# A nanobody on the strands of an FHA domain

Let's begin with the surface our binder covers. It belongs to an FHA domain-containing protein from Micrococcus, where neighboring strands expose leucine, valine and arginine side chains, bordered by loops rich in charged residues. Every structure and binding effect here is a computed prediction rather than a measurement, and could be mistaken.

Here is the target: GRPAAQPTGPALELDGRLLPLDGDDLILGRSAERADLVIPDSSVSREHLRLLTVGSTVTLLDLGSRNGVQVNGRRVEGSTTLRDGDVVTVGQTELLFFGGTGGRP

And here is the starting nanobody: EVQLVESGGGLVQPGRSLTLSCAASGFTYDYDLYGWYRQAPGKQRELVAAIVNNVANYIDSVRGRFTISRDNAKNSIYLQMNSLRPEDTALYYCARRPPGGTGAERLKYWGQGTQVTVSS

A model of the two together, with the target as the first chain:
């Protein structure tokens, strides 16, 4: 199920669990030793993708992963900018991207 | 050994421009992932501009005013800062990943920074 509260900053959601993007340069992957966001999926590379946050913009970079990255069903060619509600697929895992509650402009 | 040297800062009036430079020595420059950070007094360091796979990204407050670029012949990256505002006052650092690293190596090499002060 969905978490009871929406995140205040950018985050990913995996199976109802929020994974806040705590930092401006994060690695997502299978390796607990090398990744900041650990995905326990054998189809995910040890260092699969990078999330680089500049202000309110989160850019996803595919790190030459074996099985690639999809956003909303489309293969990422190198990098893409994430938007609130994007579905990121790595291996057999789907992650929902939240841009945060940044409605306070 | 890796050395990054920032330059081009100064004291300028609001509305003016500066160009910051970052020269690298001791390694081949990695042009697919580099950036500029700034740290204002009492604030945390923030990434304000970065090149990510040949795409420039900027924080909202500088978008349209700042431009990140490079010069391969000089092994240098630049930050063109136009229409400067008092809130741009900060110590500016360039950052890059270590040479020869994988795509996963972080932006962690820093110079000593160059001060930009925007004041009447």
């Amino acid at each position: 199920g969905r978490p009871a509260a929406q995140p205040t900053g950018p985050a990913l959601e995996l199976d109802g669990r929020l994974l806040p993007l705590d930092g401006d340069d994060l690695i997502l992957g299978r390796s607990a030793e090398r990744a900041d966001l650990v995905i326990p999926d054998s189809s995910v590379s040890r260092e699969h993708l990078r999330l680089l946050t500049v202000g309110s913009t989160v850019t996803l970079l595919d790190l030459g992963s074996r099985n690639g990255v999809q956003v909303n069903g489309r293969r990422v060619e190198g990098s893409t900018t994430l938007r609130d509600g994007d579905v990121v697929t790595v291996g057999q895992t789907e992650l929902l991207f939240f841009g945060g509650t940044g409605g306070r402009p | 050994e890796v050395q990054l040297v920032e330059s081009g800062g100064g004291l300028v009036q609001p509305g003016r421009s500066l160009t910051l430079s970052c020269a690298a020595s001791g390694f081949t420059y990695d042009y697919d992932l580099y950036g500029w950070y700034r740290q204002a007094p009492g604030k945390q360091r923030e990434l304000v501009a970065a090149i990510v796979n040949n795409v420039a990204n900027y924080i909202d407050s500088v978008r349209g005013r700042f431009t990140i670029s490079r010069d391969n012949a000089k092994n240098s990256i630049y930050l063109q800062m136009n229409s400067l505002r008092p809130e741009d006052t900060a110590l500016y650092y360039c950052a890059r990943r270590p040479p020869g690293g994988t795509g996963a190596e972080r932006l962690k090499y820093w110079g000593q920074g160059t001060q930009v002060t925007v004041s009447s």

We number each chain sequentially, without an antibody scheme. The binder's Leu33, in CDR1, rests on target Arg50 and Leu52. In CDR2, its Val52 meets target Leu52 and Leu61, while its Asn57 and Ile59 lie against target Val54. In CDR3, its Arg106 forms a salt bridge with target Asp36, and its Arg97 sits near the similarly charged target Arg50.

All mutations are in the binder, and each variant is built on and compared with the best design so far, the baseline.

## Variant 1

Leu33Asp with Arg97Lys appears to impair predicted binding. No reliable bound arrangement emerges, so we must reason from the old contacts. Aspartate might attract target Arg50, but it gives up leucine's nonpolar surface beside target Leu52, while lysine retains the positive charge at binder position 97. We keep the starting design.

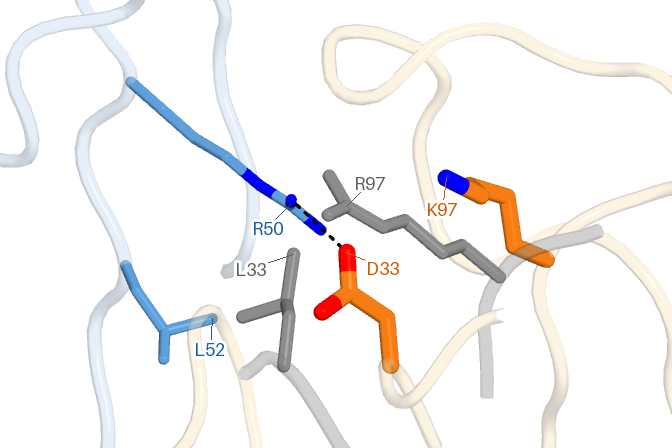
Leu33Asp and Arg97Lys, with old side chains gray, new ones orange, and target Arg50 and Leu52 blue. Dashes in these pictures mark polar contacts in a single prediction; the text goes by what most predictions agree on, which may be fewer bonds.

## Variant 2

We evaluate Leu33His, Val52Asn, Asn53Ser and Gly103Ala, which together are predicted to hurt binding and are dropped. The binder's placement becomes uncertain. Its Leu33 and Val52 both cover target Leu52 in the baseline, so making them polar plausibly weakens a hydrophobic patch.

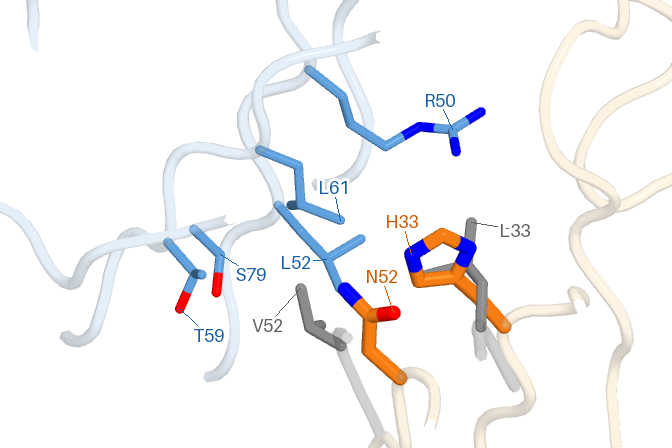
Leu33His and Val52Asn, overlaid on the baseline pose near target Arg50, Leu52 and Leu61.

## Variant 3

For the Leu33Glu, Val52Ala, Ile59Tyr and Leu107Phe variant, predicted binding strength shrinks, and the baseline stays. We have no dependable complex to inspect. Added charge and lost bulk beside target Leu52 could be responsible, as could a large ring beside target Val54.

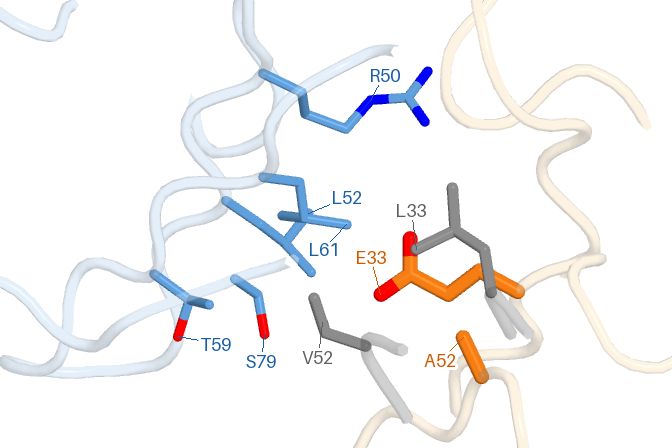
Leu33Glu and Val52Ala, overlaid on the baseline pose near target Arg50, Leu52 and Leu61.

## Variant 4

Asn57Trp with Thr102Asn appears to weaken modelled binding, so neither is kept. In the baseline, binder Asn57 touches target Val54, whereas binder Thr102 has no regular partner. Tryptophan may be too bulky here, though without a settled pose that remains a guess.

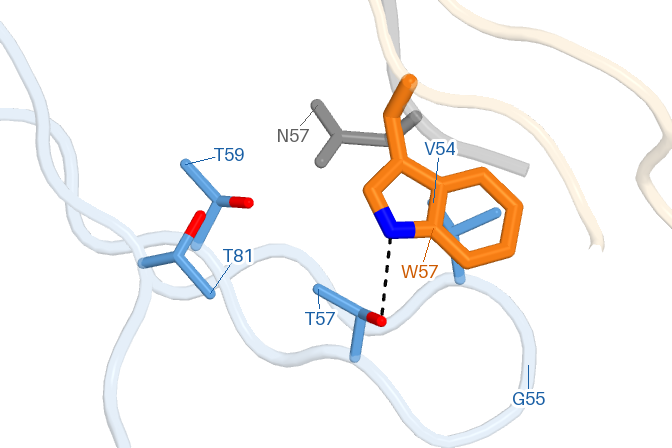
Asn57Trp beside target Val54, Thr57 and Thr59.

## Variant 5

Next we evaluate Asn57Gly with Thr102Ile, which hurts computed binding and is set aside. Glycine removes the side chain that meets target Val54 and loosens the backbone. Either might matter in this baseline, but the complex is too uncertain to tell.

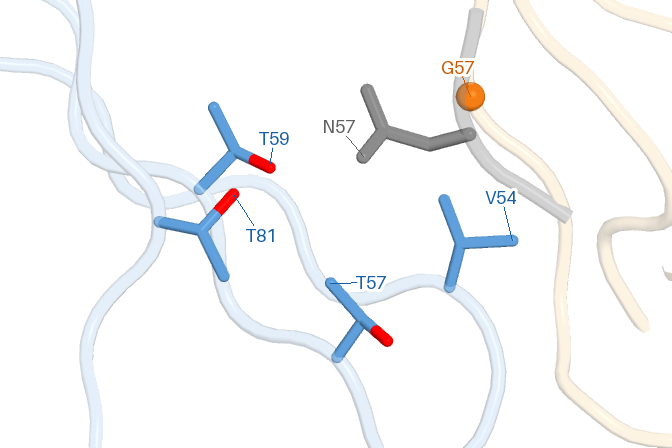
Asn57Gly, overlaid on the baseline pose near target Val54, Thr57 and Thr59.

## Variant 6

With Leu33Tyr and Arg97Lys, expected binding strength falls, and we keep neither. The binder finds no convincing position. A flat, larger ring may fit target Arg50 and Leu52 less well than leucine, but Arg97Lys, shared with variant 1, is also a suspect.

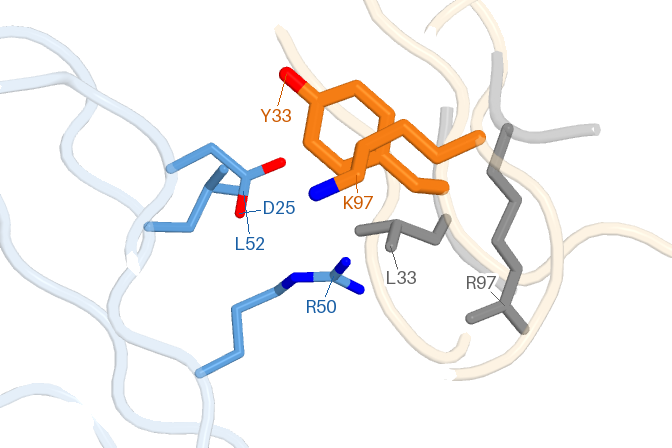
Leu33Tyr and Arg97Lys, overlaid on the baseline pose near target Asp25, Arg50 and Leu52.

## Variant 7

Together, Val52Thr, Asn53Asp, Asn57Gly and Thr102Val appear to impair predicted binding, leaving the baseline in place. Threonine resembles valine in shape, but would bring a hydroxyl toward target Leu52 and Leu61, whose side chains cannot hydrogen-bond. That is only one possible cost, since the new contacts are unresolved.

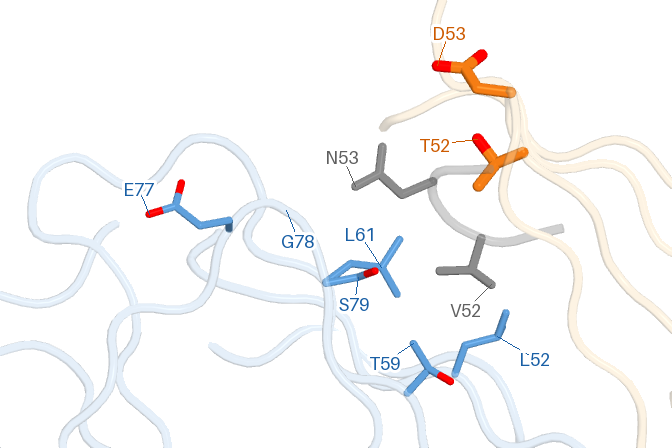
Val52Thr and Asn53Asp, overlaid on the baseline pose near target Leu52, Leu61 and Ser79.

## Variant 8

Binding is computed for Leu33Ala with Tyr58Leu, and it suffers, so both are discarded. Binder Tyr58 only grazes target Val54, while binder Leu33 lies against target Arg50 and Leu52. Alanine's short reach is a reasonable explanation, although we lack a trustworthy structure.

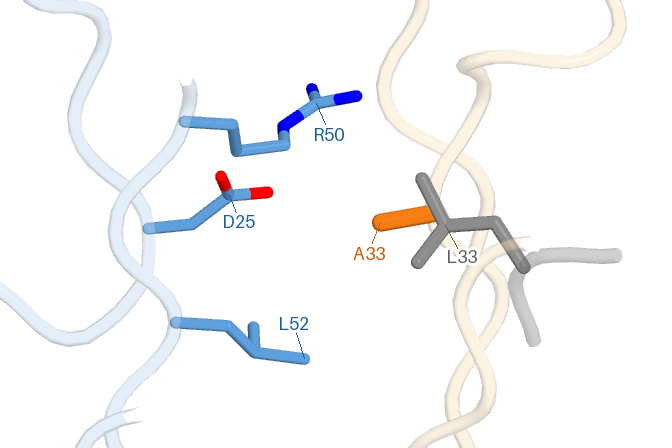
Leu33Ala beside target Asp25, Arg50 and Leu52.

## Variant 9

For Asn53Ser with Thr102Ile, predicted binding strength stays about the same. Binder residue 53 trades a faint touch on target Gly78 and Ser79 for one on Leu61 and Ser79, and the new isoleucine just brushes target Arg34 and Glu47. Such marginal contacts fit the outcome, which also hints that Asn57Gly is the costlier mutation in variant 5. The baseline is unchanged.

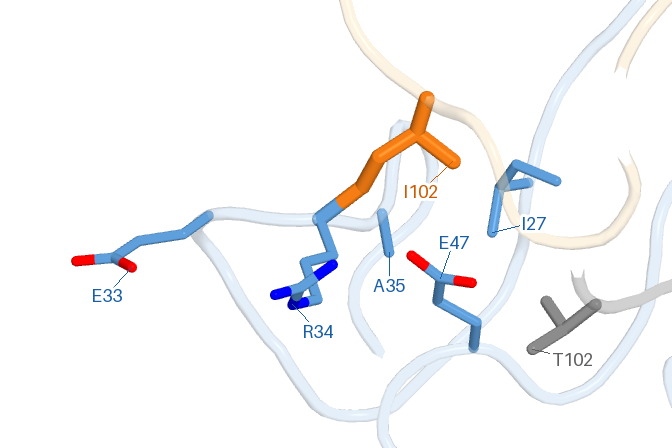
Thr102Ile near target Arg34 and Glu47, with the old binder overlaid on the new pose.

## Variant 10

Val52Tyr, Asn53Asp, Tyr58Gln and Leu107Lys appear to reduce predicted binding and are not retained. No clear docking emerges. Of the replaced binder residues, only Val52 makes substantial contact, so crowding against target Leu52 and Leu61 is a candidate cause.

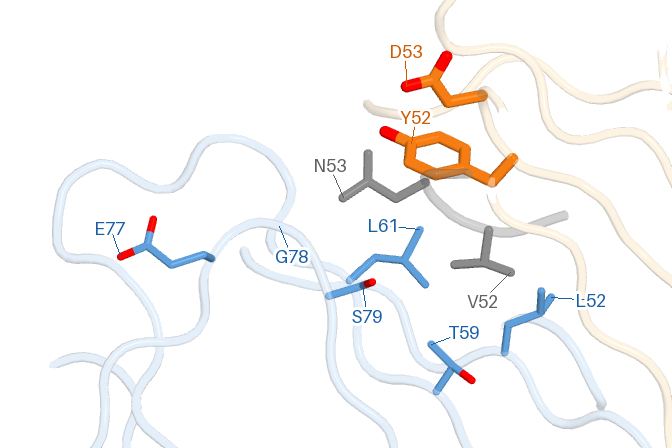
Val52Tyr and Asn53Asp, overlaid on the baseline pose near target Leu52, Leu61 and Ser79.

## Variant 11

We evaluate Ile59Leu with Arg106Val, which is expected to hurt binding, and leave both behind. Valine cannot reproduce arginine's salt bridge to target Asp36, and leucine changes the branching against target Val54 and Gly55. The pose is in doubt, and we cannot separate these effects.

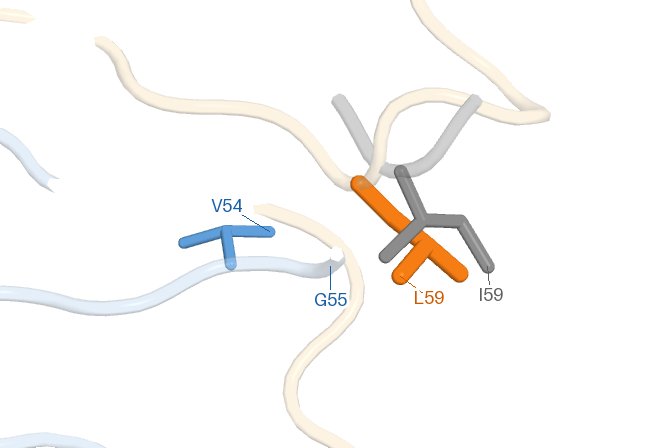
Ile59Leu beside target Val54 and Gly55.

## Variant 12

For Val52Tyr with Asn53Tyr, modelled binding strength declines, so the starting design remains our baseline. Adjacent aromatic rings may be hard to accommodate where a compact valine meets target Leu52 and Leu61, though no reliable complex confirms this.

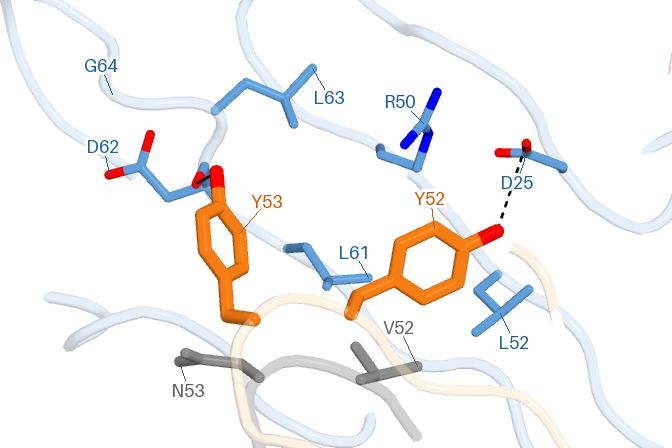
Val52Tyr and Asn53Tyr near target Arg50, Leu52, Leu61 and Leu63.

## Variant 13

Pro99Phe with Gly100Thr appears to improve predicted binding greatly. Neither original CDR3 residue has a lasting contact. Now binder Phe99 nestles against target Ile27, Arg50 and Leu63 and makes a backbone hydrogen bond to target Arg34, which binder Thr100 merely skims. The ring probably contributes most, by covering nonpolar surface, although it is never tested alone.

The whole binder also shifts. Its Tyr31 backbone hydrogen-bonds to target Arg50, its Val52 reaches that same arginine, and its Val55 meets target Leu61. Binder Arg97 no longer crowds the charge of target Arg50. In exchange, binder Leu47 leaves target Leu52, and binder Ile59 leaves target Gly55. This becomes our baseline.

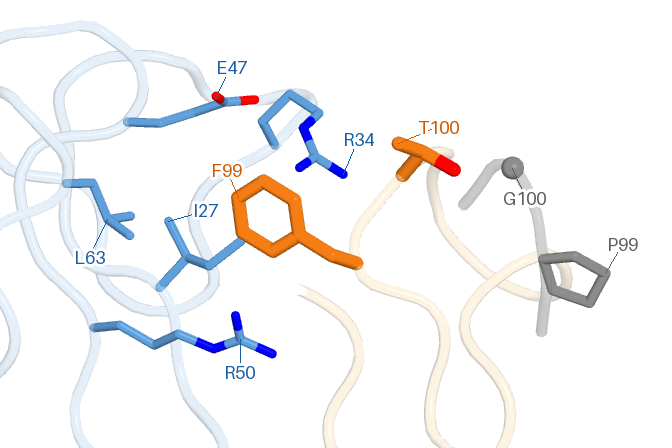
Pro99Phe and Gly100Thr near target Ile27, Arg34, Arg50 and Leu63, with the old binder overlaid on the new pose.

## Variant 14

We evaluate Gly103Val with Leu107Arg, which neither helps nor hurts predicted binding appreciably. Both positions go from unengaged to engaged: valine leans on target Asp36, and arginine forms a salt bridge with it and a hydrogen bond to the backbone of target Asp25.

Elsewhere, gains include a salt bridge from binder Arg97 to target Asp24, but CDR2 loses packing on target Arg50, Thr57 and Leu61. These changes may cancel, and we carry neither mutation forward.

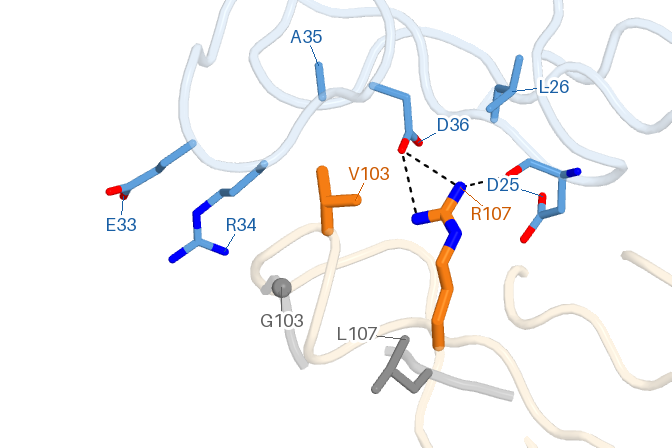
Gly103Val and Leu107Arg near target Asp25, Arg34 and Asp36.

## Variant 15

For the Tyr31Arg, Val52Ile, Asn57Ser and Gly103Val variant, predicted binding strength grows. Binder Ile52 keeps valine's contacts with target Arg50 and Leu61 and adds target Leu52, as suits a slightly longer hydrophobic side chain. Binder Val103, unlike the glycine, lies along target Arg34, Ala35 and Asp36, and its backbone hydrogen-bonds to that of target Glu33.

Binder Arg31 preserves the backbone bond to target Arg50. Binder Ser57 still touches target Val54, but loses asparagine's contact with target Thr57 and hydrogen bond to target Thr59. The added packing may outweigh those losses, though no single mutation can claim the gain. All four enter the baseline.

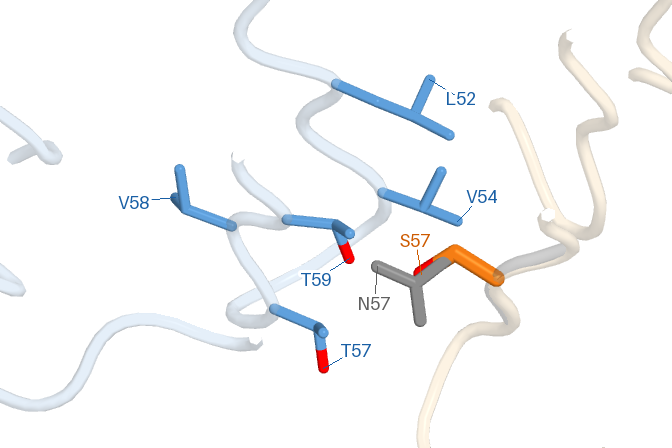
Asn57Ser beside target Val54, Thr57 and Thr59.

## Variant 16

Ser57Ala with Val103Pro appears to have essentially no effect on computed binding. Alanine still meets target Val54, suggesting that serine's hydroxyl is dispensable. Proline stays against target Arg34 and Asp36, but gives up target Ala35 and the backbone bond to target Glu33, so that bond may not be decisive. The baseline stands.

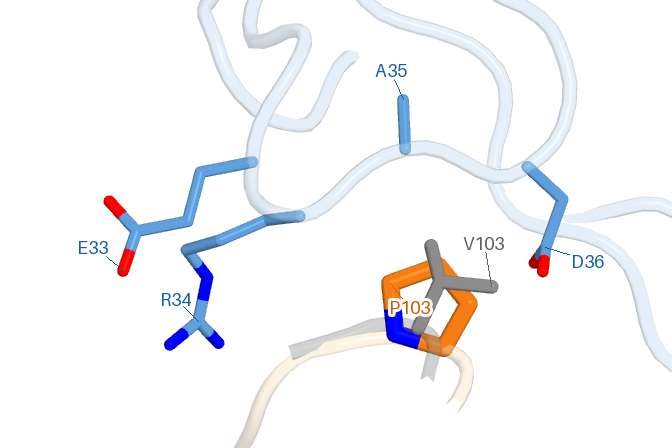
Val103Pro beside target Glu33, Arg34, Ala35 and Asp36.

## Variant 17

Binding is modelled for Arg31Met, Ser57Gly, Thr100Arg and Leu107Arg, which together make little difference and are not adopted. Methionine keeps the bond to target Arg50, understandably, since it comes from the binder's backbone. Glycine retains only a glancing contact with target Val54, binder Arg100 scarcely reaches target Arg34, and binder Arg107 finds no steady partner.

Meanwhile, binder Arg106 exchanges a hydrogen bond to the backbone of target Arg34 for a salt bridge with target Asp25, and approaches the positive target Arg50. Binder Ala50 loses contact with target Leu52.

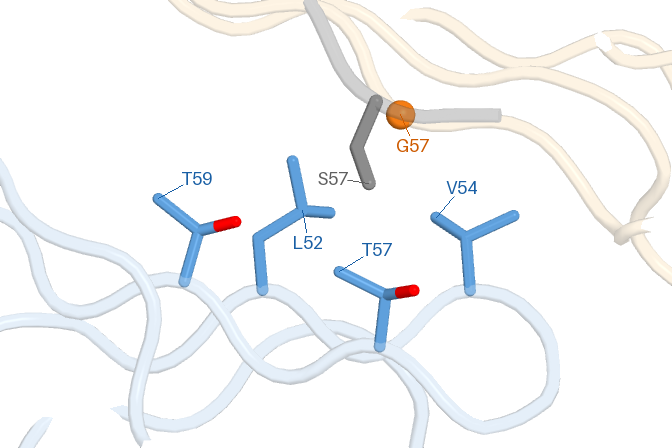
Ser57Gly near target Leu52, Val54 and Thr59.

## Variant 18

With Asn53Gly and Ala56Thr, predicted binding strength rises, and we keep both. Neither position holds a contact with the target before or after. Binder Arg106 changes partners just as it does in variant 17, where there is no overall gain, so the contacts do not explain this result. An effect on CDR2's shape is conceivable.

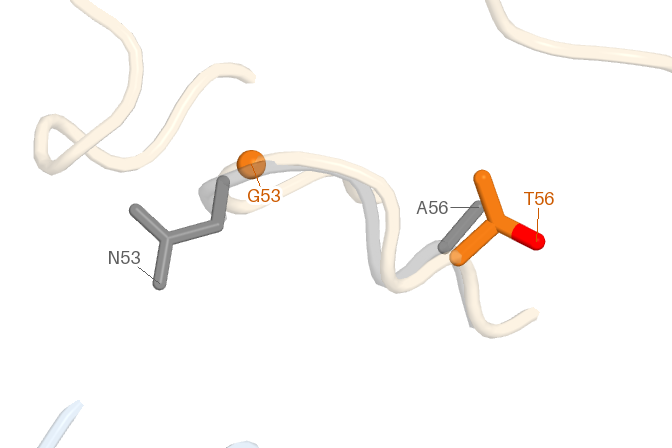
Asn53Gly and Ala56Thr, with no target residue close enough to be drawn.

## What this target wants

Variant 18 is our best design, with far better predicted binding than the start. It carries Tyr31Arg, Val52Ile, Asn53Gly, Ala56Thr, Asn57Ser, Pro99Phe, Gly100Thr and Gly103Val.

Here is its sequence: EVQLVESGGGLVQPGRSLTLSCAASGFTYDRDLYGWYRQAPGKQRELVAAIIGNVTSYIDSVRGRFTISRDNAKNSIYLQMNSLRPEDTALYYCARRPFTGTVAERLKYWGQGTQVTVSS

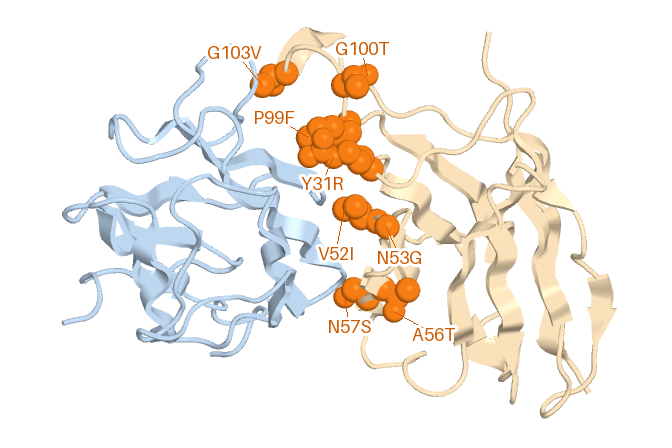
The final complex, with the target pale blue, the binder pale orange, and side chains that differ from the start as orange spheres.

The predictions favor hydrophobic coverage of the target's strands. The largest advance comes with the pair that places an aromatic ring at binder position 99, against target Ile27, Arg50 and Leu63. A branched aliphatic residue at binder position 52 suits target Leu52 and Leu61, while binder Leu47, Ile59 and a small residue at 57 cover target Val54.

Around that patch, they favor positive side chains facing the target's aspartates: binder Arg97 pairs with Asp25, Arg106 with Asp25 and Asp36, and Lys108 with Asp24. Valine or proline at binder position 103 fits the target loop around Arg34. Binder position 31 bonds through its backbone and accepts varied side chains, and binder Gly53 with Thr56 is favored for reasons that remain unclear.

As for what to avoid, the predictions disfavor variants that replace binder Leu33, put polar, tiny or aromatic residues at 52, put tryptophan at 57, or remove Arg106. Each warning comes from combined mutations in the starting design, and context may matter: glycine at binder position 57 accompanies weaker predicted binding there, yet is tolerated once CDR3 covers more of the target.